The binder covers a patch of helices, strands and loops on a RimJ/RimL family N-acetyltransferase from Bacteroidota, a surface that mixes hydrophobic and charged side chains. Every structure and outcome here is a computer prediction, with nothing measured.

The target sequence is MKLIPISNSLEENSSFLEAQDCPPIIDAMMDYYQKIGYNFPWVGYFAVDENKNPVGTGGFKGVPNNGKIEIAYHTFGMHEGKGIGTAICNELVSIAQNSDPSVLITARTLPVESSSCSILRKNGFTNLGVVIDPEDGEVFEWVIEKPIQP

The binder, a nanobody numbered sequentially along its chain, starts as QVQLVESGGGLVQPGGSLRLSCAASGSDFGLKSMGWYRQAPGKQRELVAHIIKDGGIVYADSVKGRFTISRDNAKNTVYLQMNSLKPEDTAVYYCNEDDADLTFSRRLWGDALTSWGQGTQVTVSS

Predicted complex (target, then binder):
Amino acid sequence: MKLIPISNSLEENSSFLEAQDCPPIIDAMMDYYQKIGYNFPWVGYFAVDENKNPVGTGGFKGVPNNGKIEIAYHTFGMHEGKGIGTAICNELVSIAQNSDPSVLITARTLPVESSSCSILRKNGFTNLGVVIDPEDGEVFEWVIEKPIQP
Amino acid sequence: QVQLVESGGGLVQPGGSLRLSCAASGSDFGLKSMGWYRQAPGKQRELVAHIIKDGGIVYADSVKGRFTISRDNAKNTVYLQMNSLKPEDTAVYYCNEDDADLTFSRRLWGDALTSWGQGTQVTVSS
Repeated sequence: MKLIPISNSLEENSSFLEAQDCPPIIDAMMDYYQKIGYNFPWVGYFAVDENKNPVGTGGFKGVPNNGKIEIAYHTFGMHEGKGIGTAICNELVSIAQNSDPSVLITARTLPVESSSCSILRKNGFTNLGVVIDPEDGEVFEWVIEKPIQP
Repeated sequence: QVQLVESGGGLVQPGGSLRLSCAASGSDFGLKSMGWYRQAPGKQRELVAHIIKDGGIVYADSVKGRFTISRDNAKNTVYLQMNSLKPEDTAVYYCNEDDADLTFSRRLWGDALTSWGQGTQVTVSS
């Protein structure tokens, strides 16, 4: 599995336009780039399998800010239960640590036990408890300082 | 492709009860997180209750102890039982189907991961 950057140019994203799950993600990412800019490697990504089929998406909330970077990821529905979420999360952590080793990598989940919590634990995230998110209300805040390759 | 249809809204006195239903079609219902959101006039849409795909449940603080979310996978339906209703519960209630793992994923990719119903009006009138 590899992460492929989602470009700020529709032409460069053209190979994904025929995959059912990808065009809405491209639209959302290109709209997001209009708002915050395109700042590689702090961008959106498609996850592709060994056959180049898109299996999910990942990305970052802007660029590192106040020493933190929040991640996002999602496994496309037909690929759930295959460890793909864990793998996407691991690759995002690796990108962040390689790009800015001093940054705290964060994630937020609903404040209940879930498969998302299990994925974060497998990738070395620690649950810091409940915080108030301006948009989502009470959420769990998760953080990792774990090096991928010491 | 996914259609969500809410029902069960109406006018009720303070302290009363309503049961909202949301029927889903064209969806792999058992693999999705389902939720209820509400939007009062002049306010932003806010979470009311969420039942995640692995069975966990989240409630907004303002409704804890009064509202109960449940799901019936055989009927592809999610329910919101609303008891002890207050005037501040007056809003349009929206059902959603959510495929996001993280809360930021839902905000970042929006409608790519989330389907919404048309809404049902709940009015609590003193």

Each round makes substitutions in the best design so far and compares the result with it.

The first round tries F104G in the binder's CDR3 loop, where Phe104 rests against the target's Phe60, Lys61, Glu70 and Ala72. True or false: this weakens predicted binding? False, it strengthens, and the substitution is kept. The glycine backbone hydrogen-bonds to the target's Lys61 and Asp136. Removing the ring probably lets the main chain settle against these charged groups.

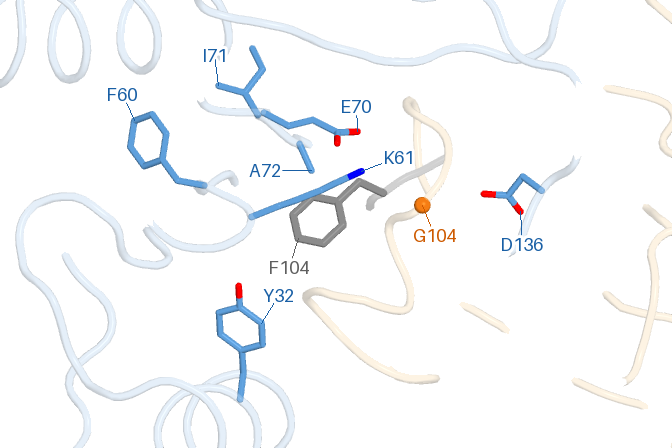
F104G is shown near the target's Phe60, Lys61 and Asp136, with the old side chain gray, the new residue orange and target residues blue. In every panel, a dashed line is a polar contact in that particular model; the discussion ignores those that don't recur across predictions.

D54H and I57V come together in CDR2. Asp54 touches the target's Ser114 and hydrogen-bonds to Ser115, while Ile57 only grazes its Val112. Is the variant predicted to be better, worse or the same? Far worse, so both are dropped. His54 finds no steady contact, and Val57 remains peripheral. The lost hydrogen bonds are a plausible cause, though the pair cannot be separated.

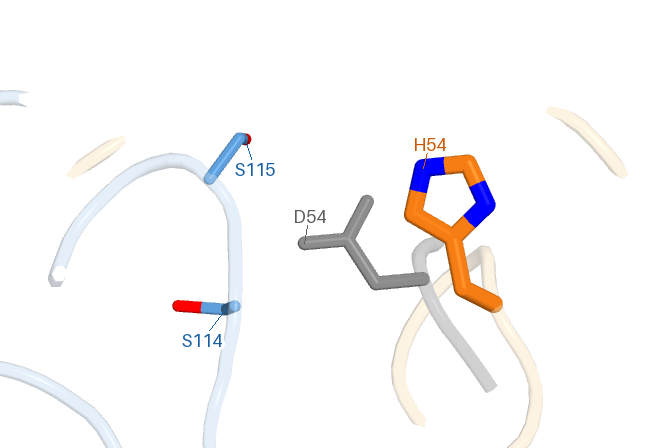
D54H is shown with the target's Ser114 and Ser115.

In CDR3, Leu108 lies against the target's Met29, Tyr32 and Gly59. Does L108Y make a better or a worse binder in the model? A better one, and it is carried forward. Tyrosine keeps those contacts, reaches the target's Phe60, Lys61 and Ala72, and hydrogen-bonds to the Phe60 backbone. Its ring seems to fill the space more fully, with the hydroxyl adding a polar anchor.

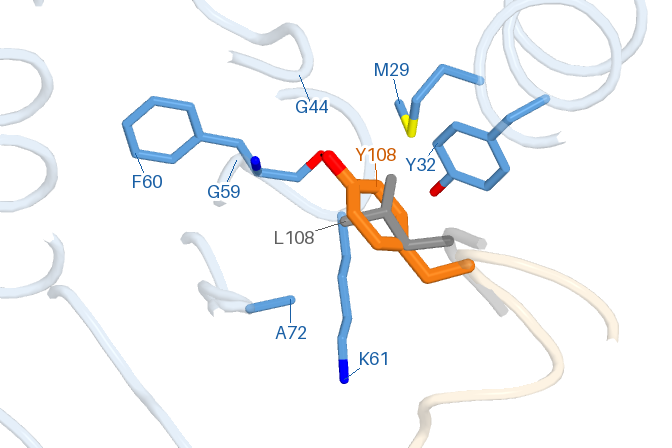
L108Y is shown with the target's Met29, Tyr32, Gly59, Phe60 and Lys61.

The binder's Gly104 now hydrogen-bonds through its backbone to the target's Asp136. How is predicted binding affected by G104L? Negatively, so glycine stays. Leucine touches the target's Arg108, Thr109, Leu110, Asp136 and Val139, and its backbone bonds to Lys61 instead. The binder's Thr103 loses its hold on Thr109 and Leu110, suggesting that the added bulk displaces a neighbor.

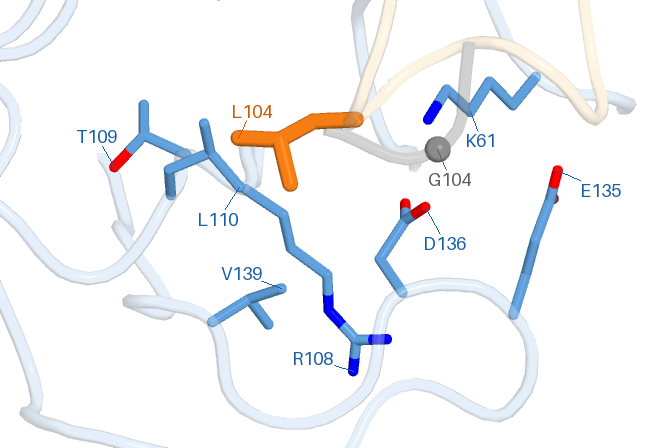
G104L is shown with the target's Lys61, Leu110, Asp136 and Val139.

Arg107 in CDR3 forms salt bridges with the target's Asp133 and Glu135, despite positive charges nearby. True or false: R107K lowers predicted affinity? True, and arginine is retained. Lysine merely brushes the target's Tyr32 and Glu135, and the binder's Ser105 and Arg106 lose hydrogen bonds to Glu135. Charge alone seems insufficient without arginine's longer reach and broad guanidinium group.

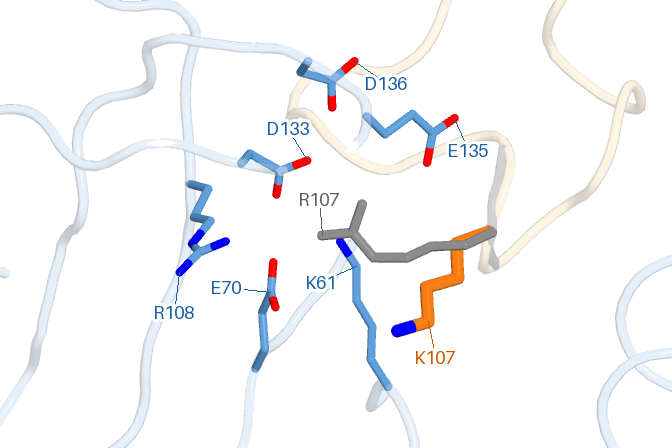
R107K is shown with the target's Asp133 and Glu135.

Ala112 in CDR3 touches Pro24 in a target helix. Can you tell whether A112W is expected to bind better, worse or the same? Far worse, and it is discarded. The new ring lies against the target's Ile25, Ala28 and Thr57, while the binder's Trp109 loses Ile25 and Ala28. The two tryptophans appear to compete for the same surface.

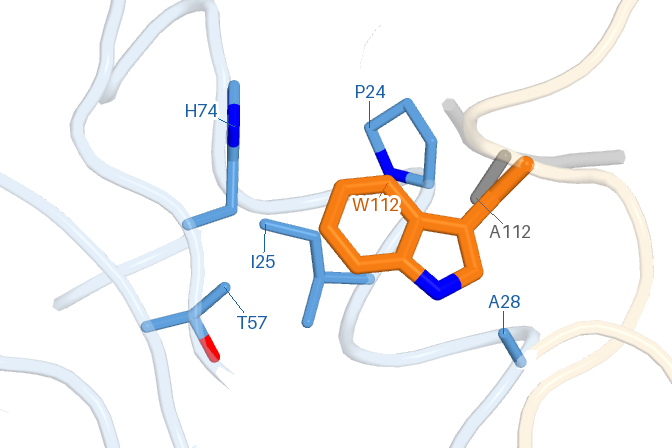
A112W is shown with the target's Pro24, Ile25, Ala28 and Thr57.

The binder's Thr103 hydrogen-bonds to the target's Lys61 and Arg108, and nestles against Thr109, Leu110, Asp136 and Val139. Would T103I give a better or a worse predicted binder? A worse one, so it is left behind. Isoleucine keeps the packing and the backbone pairing with Arg108 but loses the other hydrogen bonds. Binder residues 104 to 106 also lose backbone bonds to the target's Glu135 and Asp136, so the larger side chain may nudge the loop aside.

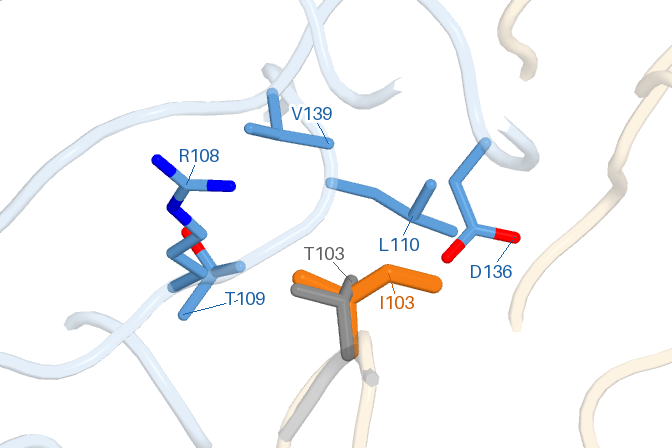
T103I is shown with the target's Arg108, Thr109, Leu110 and Val139.

Asp101 in CDR3 leans on the target's Tyr73, and its backbone hydrogen-bonds to Ser116. How does modelled binding respond to D101T? It hardly moves, and aspartate stays. Threonine preserves both interactions and fits against Ser116 too. A backbone bond needs no particular side chain, which may explain the tolerance.

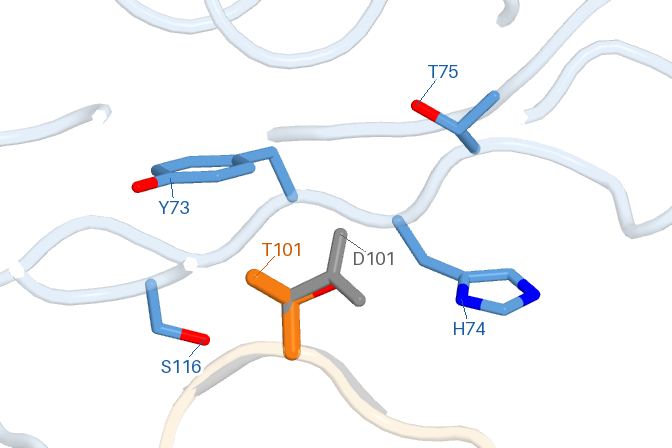
D101T is shown with the target's Tyr73 and Ser116.

G104R returns to the binder's glycine, whose backbone bonds to the target's Asp136. True or false: predicted binding becomes weaker? True, and glycine remains. Arginine only skims the target's Lys61, Glu135 and Asp136, forming no salt bridge, and neighboring hydrogen bonds to Glu135 disappear. With phenylalanine and leucine also trailing glycine, this turn seems to accommodate large side chains poorly.

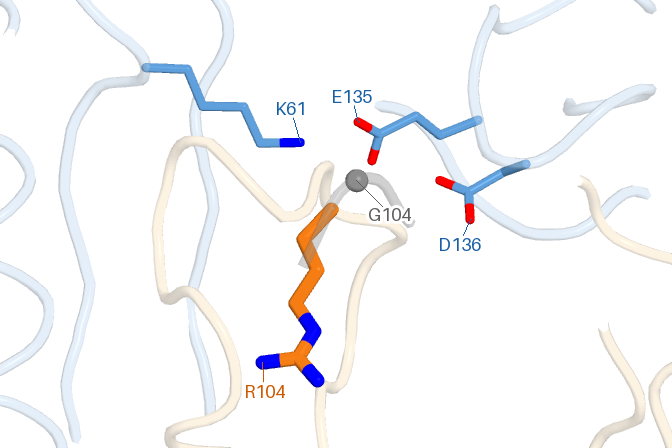
G104R is shown with the target's Lys61, Glu135 and Asp136.

The next round pairs D54E with T103A. The binder's Asp54 engages the target's Ser114 and Ser115, while Thr103 sits against Arg108, Thr109, Leu110, Asp136 and Val139. Is the predicted result better, worse or the same? Better, and both are adopted. Glu54 preserves the serine contacts. Ala103 gives up Leu110 and the side-chain hydrogen bond to Arg108 but keeps its backbone bonds, and the binder's Tyr37 gains a hydrogen bond to Asp136. The loop may seat more comfortably, but neither substitution can be credited alone.

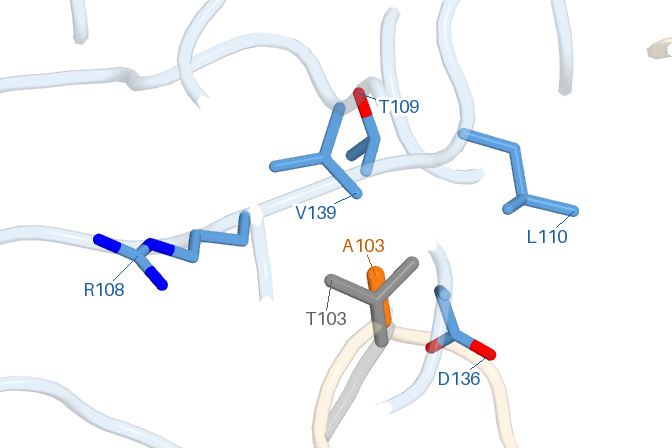
T103A is shown with the target's Arg108, Thr109, Leu110, Asp136 and Val139.

The binder's Tyr108 spans the target's Met29, Tyr32, Gly59, Phe60, Lys61 and Ala72, with a hydrogen bond to the Phe60 backbone. Does Y108S turn this into a better or a worse binder, as computed? A far worse one, so tyrosine stays. Serine touches only the target's Tyr32. A hydroxyl apparently achieves little here without a ring to fill the space and position it.

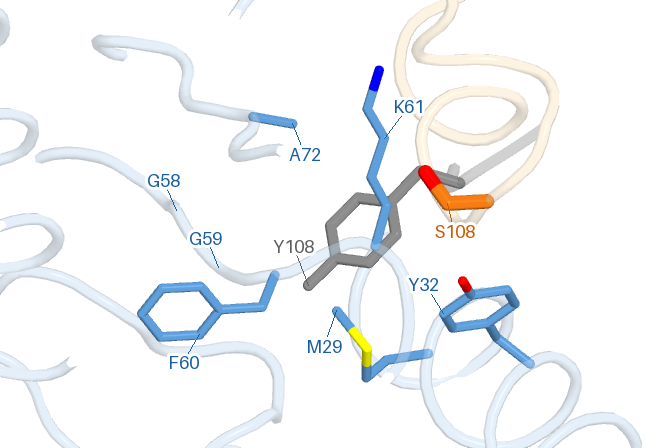
Y108S is shown with the target's Met29, Tyr32, Phe60 and Ala72.

The binder's Ala112 still touches only the target's Pro24. What does A112P do to predicted binding? It weakens it, and alanine is kept. Proline extends to the target's Ile25 and Ala28, while the binder's Trp109 loses Ala28. As with tryptophan, the extra contact seems to come at Trp109's expense, and proline may also constrain the backbone.

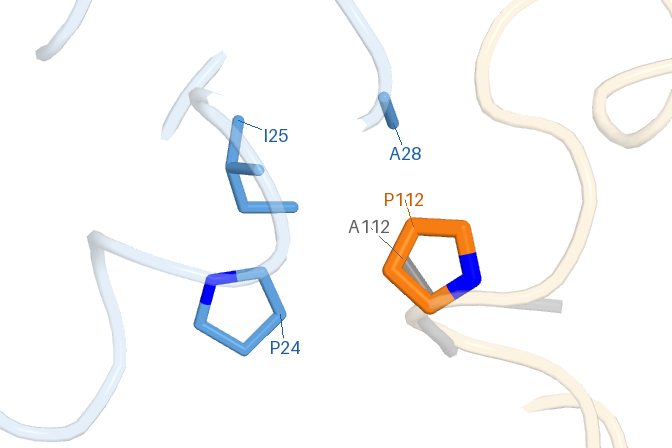
A112P is shown with the target's Pro24, Ile25 and Ala28.

I57V is now combined with L113A. The binder's Ile57 grazes the target's Val112, and Leu113 in CDR3 rests on Ile25 and His74. True or false: the pair weakens modelled binding? True, and greatly, so neither is kept. Val57 makes the same faint contact, while Ala113 retains His74 but loses Ile25. Lost hydrophobic cover is a likely reason, although valine's share is unknown.

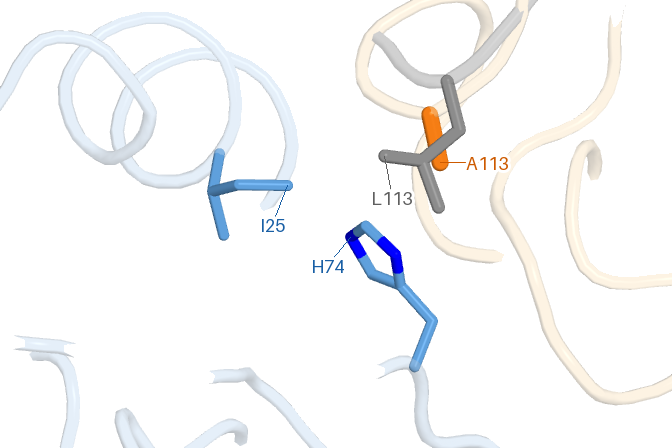
L113A is shown with the target's Ile25 and His74.

The binder's Ala103 makes backbone hydrogen bonds to the target's Lys61 and Arg108, beside Thr109, Asp136 and Val139. Is A103P predicted to be better, worse or the same? About the same, and alanine stays. Proline, lacking a backbone NH, loses the bond to Arg108, yet keeps the one to Lys61 and picks up Leu110. Its compact ring may repay the loss through packing.

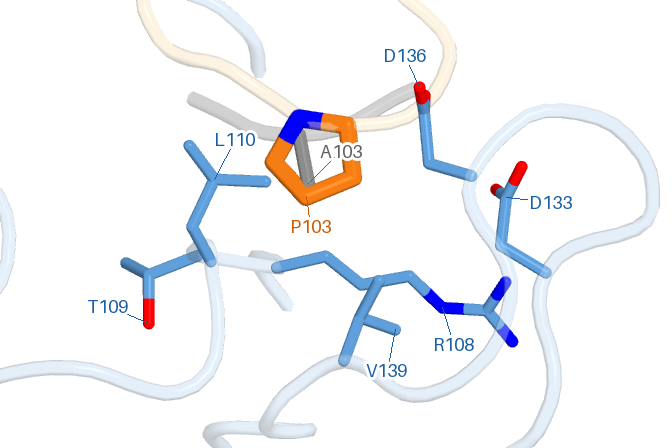
A103P is shown with the target's Arg108, Thr109, Leu110 and Val139.

I57T places a polar group where the binder's Ile57 just reaches the target's Val112. Would you expect a better or a worse binder? Neither; predicted binding stays comparable, and isoleucine remains. Threonine is equally peripheral. This apparent tolerance hints that the partners of I57V caused the earlier losses, though valine is never tested alone.

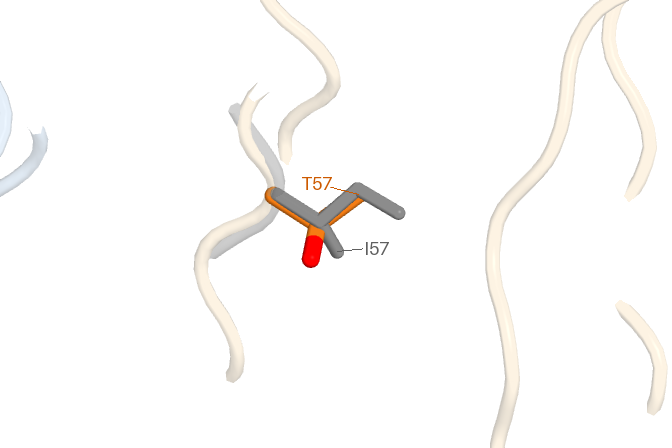
I57T is shown with no target residue close enough to be drawn.

L113Q alters the binder's leucine lying against the target's Ile25 and His74. How is computed binding affected? Very negatively, so leucine stays. Glutamine touches the same residues, and the contacts alone do not explain the drop. One possibility is that a polar amide sits poorly against hydrophobic Ile25.

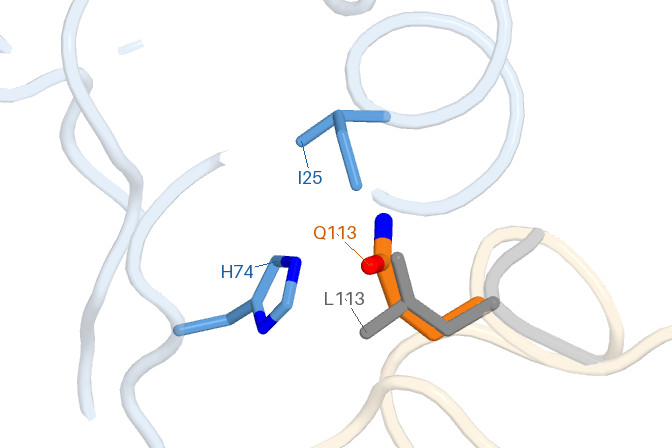
L113Q is shown with the target's Ile25 and His74.

D101Q and W109V arrive together in CDR3. Asp101 contacts the target's Tyr73, Thr75 and Ser116, while Trp109 stretches across Ile25, Ala28, Met29, Thr57, Ala72, Tyr73 and His74. True or false: predicted affinity falls? True, and both are dropped. Gln101 keeps the old contacts and adds His74, but Val109 scarcely reaches Ile25, Ala28 and Met29. Since position 101 tolerates threonine, the missing ring is the likelier cause, though it is not isolated.

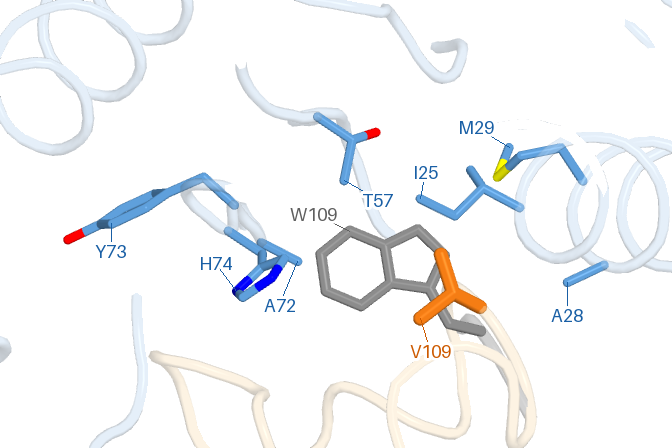
W109V is shown with the target's Ile25, Ala28, Met29, Tyr73 and His74.

Leu102 in CDR3 lies along the target strand at Ile71, Ala72 and Tyr73. Is L102Q better, worse or the same in the prediction? Far worse, and leucine is retained. Glutamine moves to the target's His74 and Ser116, while the binder's Ala103 pairs with Tyr73. The loop seems to slip out of register without its hydrophobic anchor.

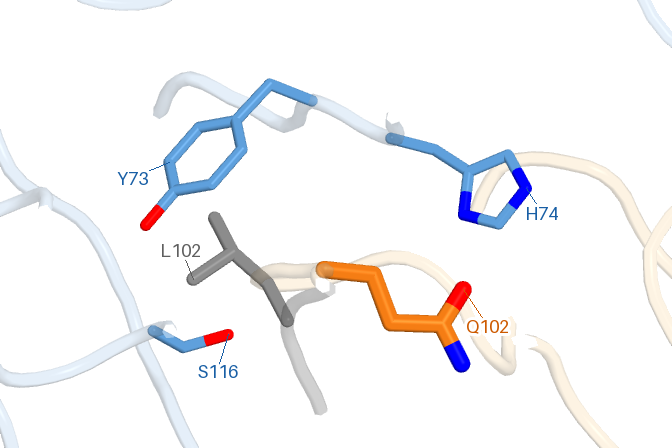
L102Q is shown with the target's Tyr73, His74 and Ser116, the old binder laid onto the new pose.

The best design overall carries D54E, T103A, F104G and L108Y, and its predicted binding is far better than that of the starting design.

Its sequence is QVQLVESGGGLVQPGGSLRLSCAASGSDFGLKSMGWYRQAPGKQRELVAHIIKEGGIVYADSVKGRFTISRDNAKNTVYLQMNSLKPEDTAVYYCNEDDADLAGSRRYWGDALTSWGQGTQVTVSS

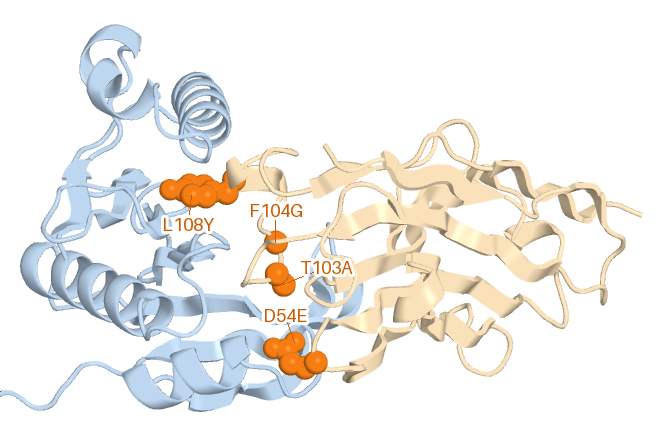
The whole final complex is shown with the target pale blue, the binder pale orange and the side chains that differ from the start as orange spheres.

The predictions favor a binder whose CDR3 lays hydrophobic side chains across the target's helix around Ile25 and Met29 and its strand from Ile71 to His74. That means leucine at binder positions 102 and 113, tyrosine at 108 and probably tryptophan at 109. Between these anchors, they favor a compact residue at 103 and glycine at 104, letting the backbone approach the target's Lys61, Arg108 and Asp136. Arginine at binder position 107 suits the target's acidic patch around Glu135, and an acidic residue at 54 appears to suit its Ser115.

Binder positions 57 and 101 look more forgiving. The predictions disfavor bulk at 103, 104 and 112, lysine at 107, shrinking the aromatic anchors, and polar replacements for the leucines at 102 and 113. On this surface, a new contact seems to be worth little if it pushes a well-placed neighbor aside.